Engineer: The target is the bacterial molecular chaperone DnaJ, possibly just one domain of it: MSEAKIAQFLALKEAHPQSEMPRWTLATTYAELGRHDEAIAEFQALISMKPDYCVAYLHMGSSLLEADRPEDAIEVLEQARQLAIDQSHTAPRQEAEMLLEQAREELE

The starting binder is a nanobody, numbered sequentially rather than by an antibody scheme: DVQLVESGGGLVQPGGSLRLSCAASESISRVIVMAWYRQGPGEQRELVAVIVGTSNTNYADSVKGRFTISRDNAKNMVYLLMSNLRPEDTAVYYCNRGRLSPWGQGTQVTVSS

This is the structural model for those sequences.
Amino acid sequence: MSEAKIAQFLALKEAHPQSEMPRWTLATTYAELGRHDEAIAEFQALISMKPDYCVAYLHMGSSLLEADRPEDAIEVLEQARQLAIDQSHTAPRQEAEMLLEQAREELE
Amino acid sequence: DVQLVESGGGLVQPGGSLRLSCAASESISRVIVMAWYRQGPGEQRELVAVIVGTSNTNYADSVKGRFTISRDNAKNMVYLLMSNLRPEDTAVYYCNRGRLSPWGQGTQVTVSS
Repeated sequence: MSEAKIAQFLALKEAHPQSEMPRWTLATTYAELGRHDEAIAEFQALISMKPDYCVAYLHMGSSLLEADRPEDAIEVLEQARQLAIDQSHTAPRQEAEMLLEQAREELE
Repeated sequence: DVQLVESGGGLVQPGGSLRLSCAASESISRVIVMAWYRQGPGEQRELVAVIVGTSNTNYADSVKGRFTISRDNAKNMVYLLMSNLRPEDTAVYYCNRGRLSPWGQGTQVTVSS
């Protein structure tokens, strides 16, 4: 049950505030439930812990699009794209470019 | 293309304070992450402080409680306020947009032992 999972990982986050895993699990679970503001907050915390974590920017950008915030999503997704280029990661780069195209279409 | 120029380094005694500045060539209001890194003699570059958005901050354990990152989007500036400096803080300090090439020249901080 998603609420029990959230409660479990909130407790793990409290006990291990330096650990990425509870925050990642919370962020993705919140996103699956459509709780995008909460997902975005957890992804922001992950980024503050690891500012070169390309995948965290991608997921944050996706949640921003789902939350009807395409201008904010573009800024986050452009960061993801630049990190993917600098890290030579083809699949994350292609996903960032796809999501950027979606975000720009939403502004038209 | 945002260029970043670090400044404010110098020679200080242990226990002293410095404020480092990072001047951006263009607006940083839409830049989601700004960070400070440092590289000591013979060491690899390490993350020191991060600010995500306007107020979400994180610090390396070695500097928690002593260093403060902040940003002033109106002035296109990022700051690192360093207090209670130790010889171990001696390094070249770099400002960056989340560890992206190229890096600036940095600013040298030297804490005399």

How does it sit?

Analyst: Binder CDR1 and CDR3 meet the target helix running from E75 to L83. CDR2 lies against target I47 and S48 on another helix, and framework L47 rests on target loop residue P51. All structures and outcomes here are computed, with no affinity measured.

Engineer: What do I32A in CDR1 and R97K in CDR3 do?

Analyst: Binder I32 lies against target V76 and Q79, and the R97 backbone hydrogen-bonds to Q79. The predicted effect is strongly negative, with no reliable pose. Alanine may leave a hydrophobic gap, but neither replacement is isolated.

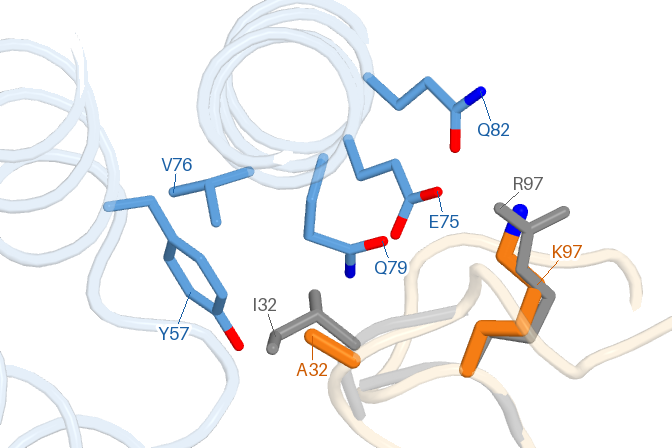
I32A and R97K are overlaid on the earlier pose near target V76 and Q79, with old side chains gray, new ones orange and target residues blue. The close-ups each come from a single predicted structure, whose polar contacts are dashed; the description keeps to bonds found in a majority of the models.

Engineer: And V50E in CDR2?

Analyst: The valine sits against target S48 and P51. This has a large negative predicted effect, and the placement becomes uncertain. Burying a carboxylate beside proline probably costs hydration without supplying a charged partner.

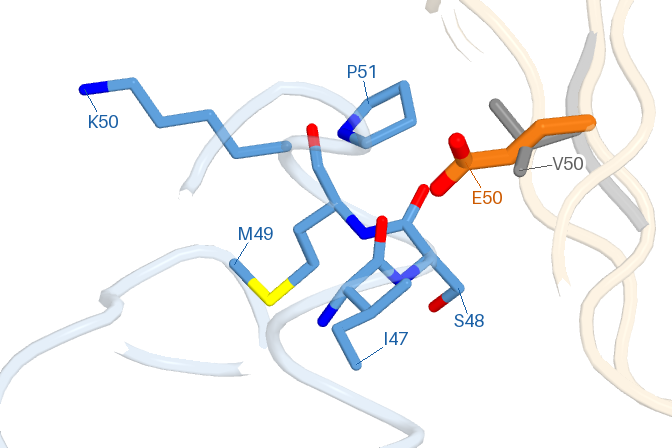
V50E is overlaid on the earlier pose near target S48 and P51.

Engineer: What about L100K with S101T in CDR3?

Analyst: Binder L100 leans on target Q82 and L83, while S101 grazes D86. The prediction is sharply negative, with no dependable pose. Lysine may suit the greasy L83 poorly, though threonine could contribute.

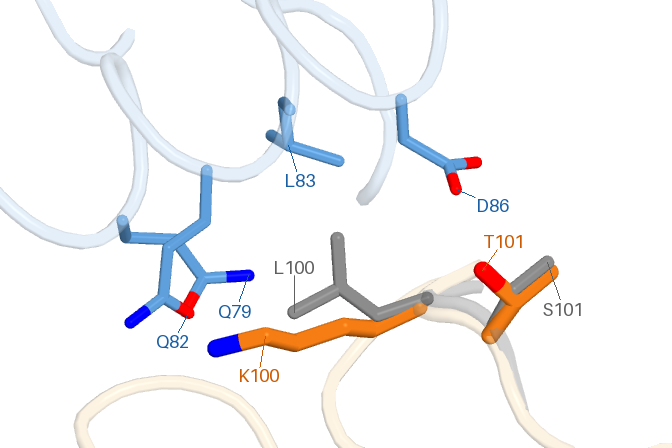
L100K and S101T are overlaid on the earlier pose near target Q82, L83 and D86.

Engineer: How does R30Y in CDR1 fare?

Analyst: The arginine lies along target E75. Alone, this replacement has a strongly negative predicted effect and leaves the pose unresolved. Tyrosine presumably forfeits a useful positive charge beside an acidic surface.

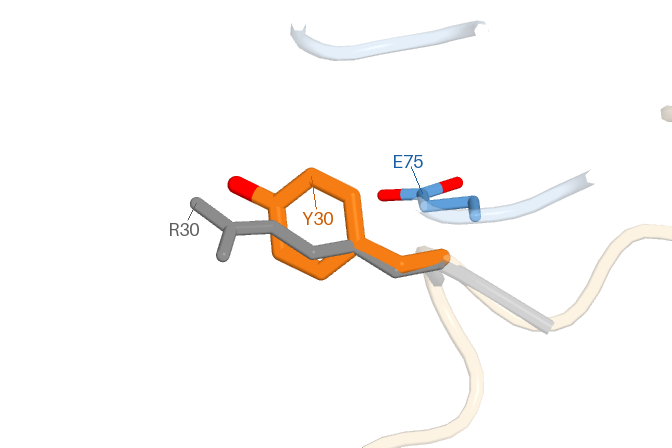
R30Y is overlaid on the earlier pose beside target E75.

Engineer: Suppose V31A, L100F and S101T come together?

Analyst: Binder V31 brushes target E75, L100 meets Q82 and L83, and S101 skims D86. The predicted effect is heavily negative, without a settled pose. The rigid ring may fit poorly, but S101T appears in both designs altering position 100, so it remains a suspect.

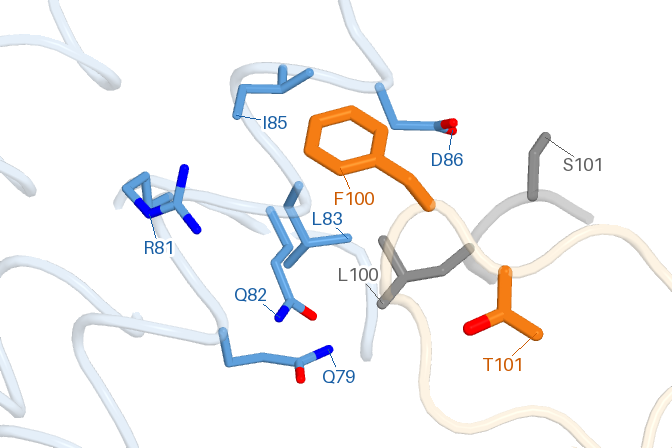
L100F and S101T are overlaid on the earlier pose near target Q82, L83 and D86.

Engineer: What happens with R30K and G98L?

Analyst: Binder R30 contacts target E75, and G98 in CDR3 lightly touches P51, D52, Q79 and L83. The predicted effect is very negative, and no trustworthy pose emerges. Leucine may crowd the site, or lysine may lack arginine's reach.

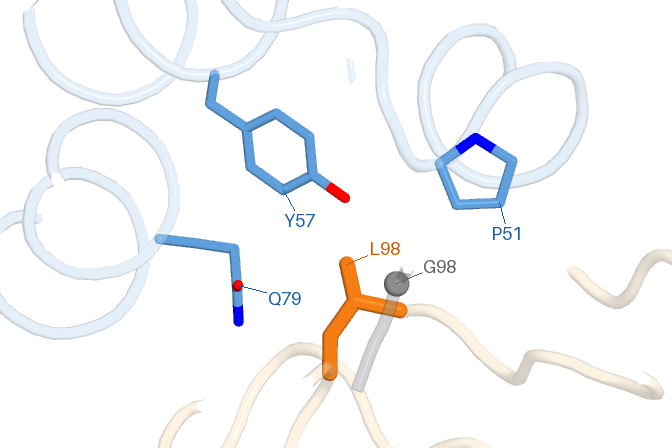
G98L is shown with target P51, Y57 and Q79.

Engineer: And G98S alone?

Analyst: Against the same glycine, with its four faint contacts, the predicted effect is negative. Serine only grazes target Q79. Perhaps it costs flexibility without adding useful packing.

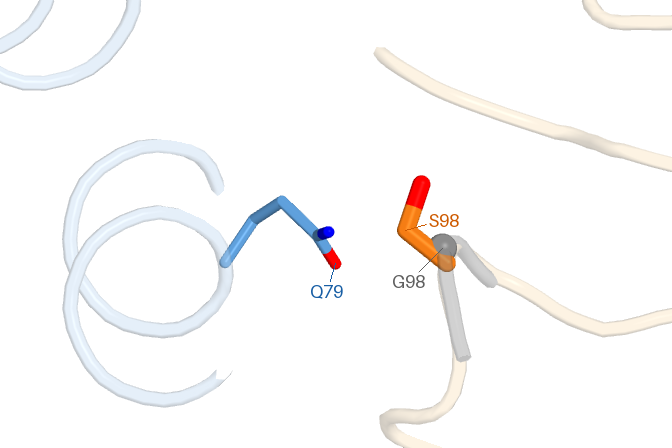
G98S is shown near target Q79, with the old binder overlaid on the new pose.

Engineer: What does N56T in CDR2 do?

Analyst: The asparagine just brushes target Q44, A45 and S48. Here the predicted effect is positive, and this design replaces the start as the incumbent. Threonine nestles against Q44 and hydrogen-bonds to it, its short, branched side chain probably presenting the hydroxyl more steadily.

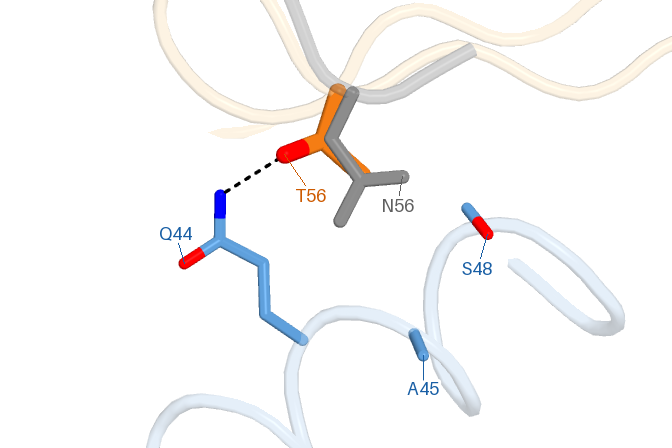
N56T is shown with target Q44, A45 and S48.

Engineer: From there, how do T56A, G98E and R99K fare?

Analyst: Binder T56 bonds to target Q44, G98 has its faint contacts, and R99 forms a salt bridge with D52. The result is strongly negative in the prediction. E98 meets target P51 and Q79, with a backbone hydrogen bond to Q79, but A56 hardly touches anything and K99 has no steady partner. Binder R30, I32 and V33 also lose contacts, which suggests a displaced CDR1.

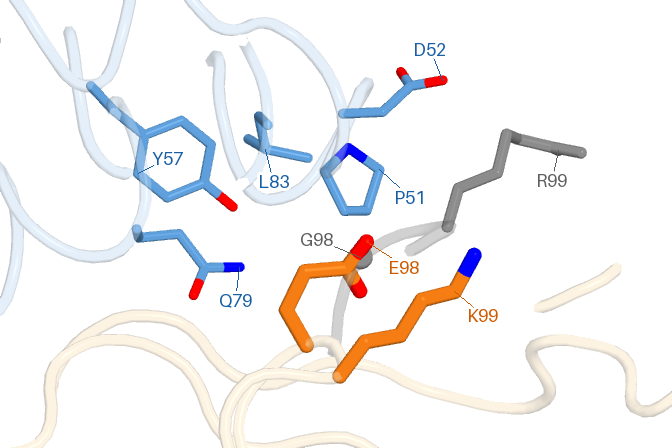
G98E and R99K are shown with target P51, D52 and Q79.

Engineer: What about R97Q with R99W?

Analyst: The binder's R97 backbone bonds to target Q79, and R99 pairs with D52. A large negative effect is predicted, with no credible pose. Removing two positive charges near an acidic target may be responsible, as may tryptophan's bulk.

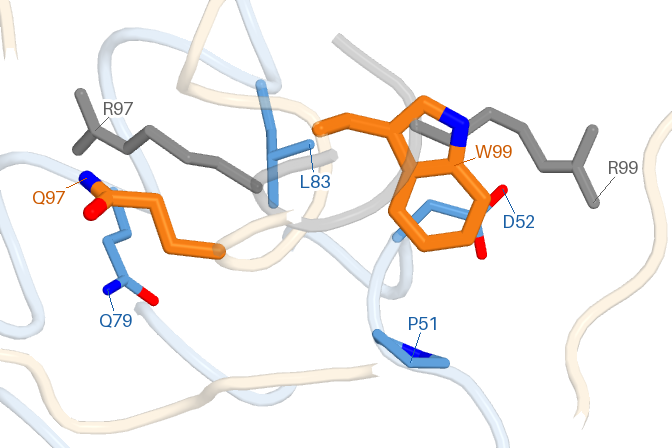
R97Q and R99W are shown with target D52 and Q79.

Engineer: And G98F by itself?

Analyst: The glycine sits loosely between the target's P51 loop and Q79 helix. The predicted effect is strongly negative. Phenylalanine presses on P51 and Q79, and binder R30 and R97 gain salt bridges to target D72 and E75. Yet binder I32 and V33 leave Q79, and R30 leaves E75. The ring seems to wedge the interface into another arrangement.

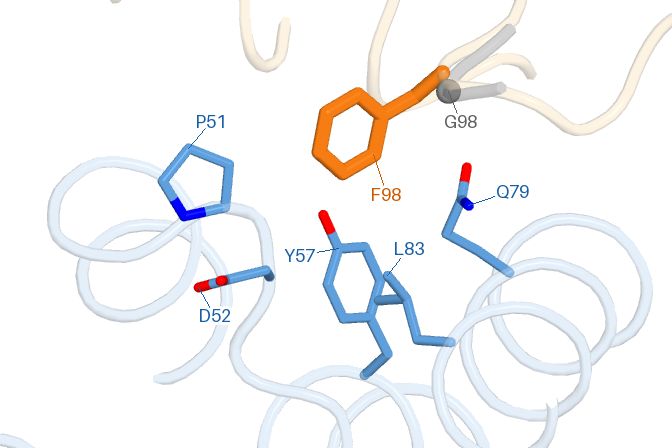
G98F is shown near target P51 and Q79, with the old binder overlaid on the new pose.

Engineer: How about V33I with V50Q?

Analyst: Binder V33 rests on target Q79, and V50 on S48 and P51. Their joint predicted effect is deeply negative, leaving the placement unclear. Glutamine, like glutamate, may be too long and polar at 50, though isoleucine could also crowd position 33.

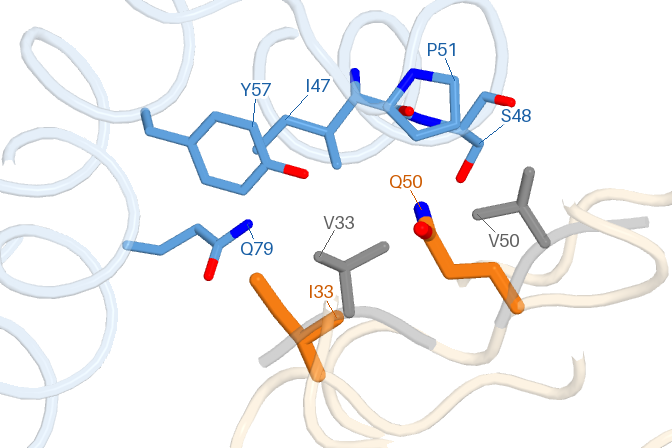
V33I and V50Q are shown with target S48, P51 and Q79.

Engineer: What does R99T do?

Analyst: The arginine holds the salt bridge to target D52. The prediction comes out negative. Threonine merely skims target L83 and D86, and hydrogen bonds from binder T56 to Q44 and S101 to D86 disappear. A short, neutral side chain probably cannot replace arginine's long polar reach.

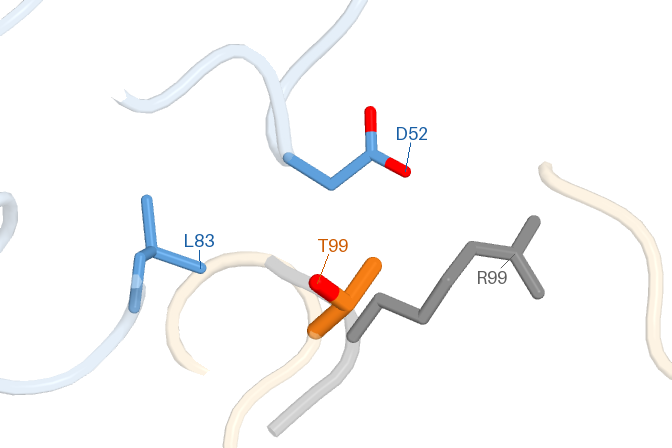
R99T is shown with target D52 and L83.

Engineer: And I32R, R97G and G98N together?

Analyst: Binder I32 and the R97 backbone engage target Q79, which G98 grazes. The predicted effect is severely negative, with no convincing pose. A long, charged residue may not fit at 32, and glycine at 97 may loosen CDR3, but these causes cannot be separated.

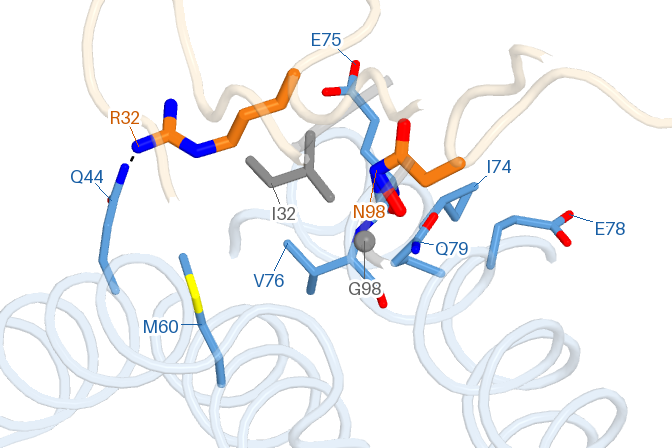
I32R and G98N are shown with target E75, V76 and Q79.

Engineer: What follows from I32V, G53S and G98V?

Analyst: Binder I32 touches target Q79, G53 in CDR2 has no steady partner, and G98 makes only glancing contacts. Together they have a positive predicted effect and become the incumbent. V32 meets target V76 and Q79, and S53 hydrogen-bonds to Q44. V98 lies against P51 and D52, its backbone bonding to Q79.

Binder R99 gives up D52 for Q82, so that salt bridge is dispensable, and L100 trades Q82 for a backbone bond to D86. Compact valine may fill space that phenylalanine overfills, though no single replacement can take the credit.

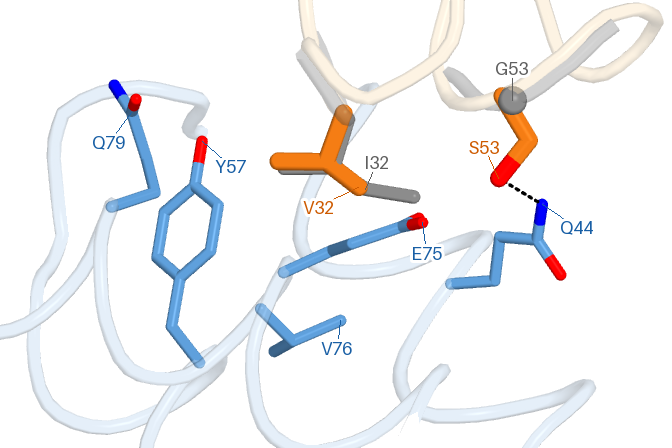
I32V and G53S are shown with target Q44, V76 and Q79.

Engineer: How do V52F, N58S and L100N compare with that?

Analyst: Binder V52 sits against target Q44, I47 and S48, N58 bonds to the S48 backbone, and L100 holds D86. The predicted effect is negative by a wide margin, and the pose is undetermined. Phenylalanine may be too bulky, serine too short or asparagine too polar.

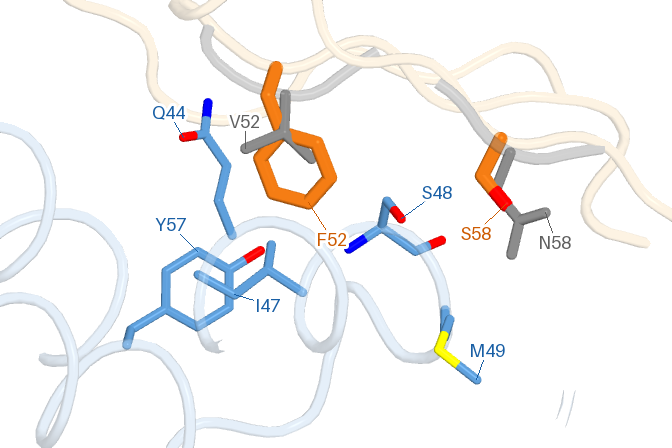
V52F and N58S are overlaid on the earlier pose near target Q44, I47 and S48.

Engineer: What about S29K and M34L in CDR1?

Analyst: Neither original residue steadily touches the target. The predicted effect is positive, making this the incumbent. Neither new residue makes steady contact either, but binder R30 gains a salt bridge to target E71. Added positive charge or altered loop support might help; direct contacts do not explain it.

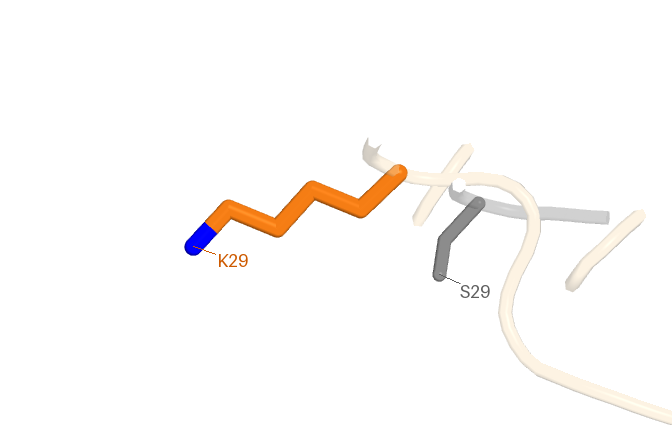
S29K is shown with no target residue close enough to draw.

Engineer: And V98A with L100M?

Analyst: Binder V98 contacts target P51, D52 and Q79, and L100 contacts D86. For this pair the prediction is strongly negative. A98 keeps only P51, M100 shifts to Q82 and L83, and both backbone bonds vanish. Binder R99 regains target D52, but R30 loses D72, and V32 slips from Y57 and Q79 toward E75. The CDR3 changes apparently unsettle CDR1 too.

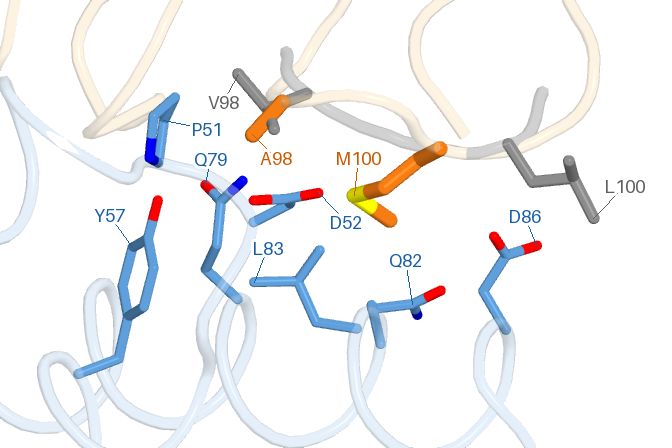
V98A and L100M are shown with target P51, Q79, L83 and D86.

Engineer: What do V52L, R99K and L100A do?

Analyst: Binder V52 meets target Q44, I47 and S48. R99 bonds to Q79 and lies along Q82, and L100 holds D86. A large negative effect is predicted, with no stable placement. Altered shape at 52, fewer hydrogen-bond donors at 99 or lost bulk at 100 could each matter.

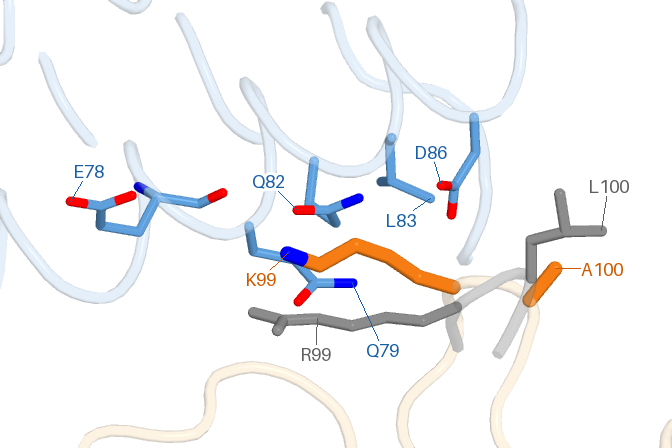
R99K and L100A are overlaid on the earlier pose near target Q79, Q82 and D86.

Engineer: Which design is best overall?

Analyst: The incumbent carrying S29K, I32V, M34L, G53S, N56T and G98V, predicted to be far better than the start, with a confidently modelled interface: DVQLVESGGGLVQPGGSLRLSCAASESIKRVVVLAWYRQGPGEQRELVAVIVSTSTTNYADSVKGRFTISRDNAKNMVYLLMSNLRPEDTAVYYCNRVRLSPWGQGTQVTVSS

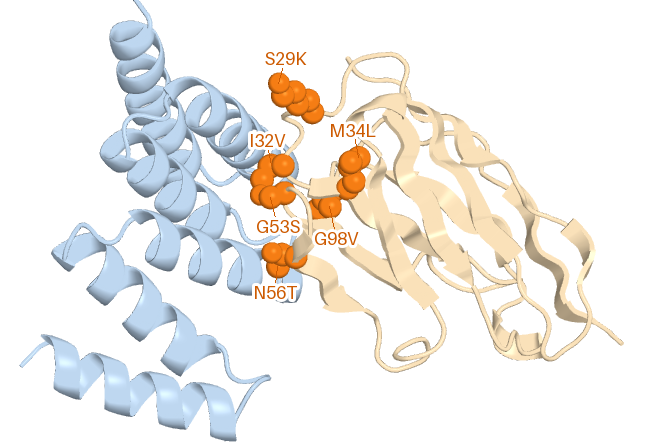
The final complex shows the target in pale blue and the binder in pale orange, with side chains changed from the start as orange spheres.

Engineer: What does this target want from a binder?

Analyst: The predictions favor close packing around target Q79, with valines at binder 32 and 33, which also meet target Y57. Backbone bonds from binder 97 and 98 and a hydrogen bond from R99 complete that cluster. They favor arginine at 30, facing target E71, D72 and E75, and leucine at 100, beside D86.

Along target Q44 to D52, they favor compact hydrophobic side chains at binder 50, 52 and 98, small hydroxyl-bearing ones at 53 and 56, and asparagine at 58. They disfavor negative charge at 50, aromatic rings at 30 and 98, and threonine at 99. Extra salt bridges do not appear to compensate for pulling CDR1 off Q79. Preferences drawn from combined replacements remain tentative.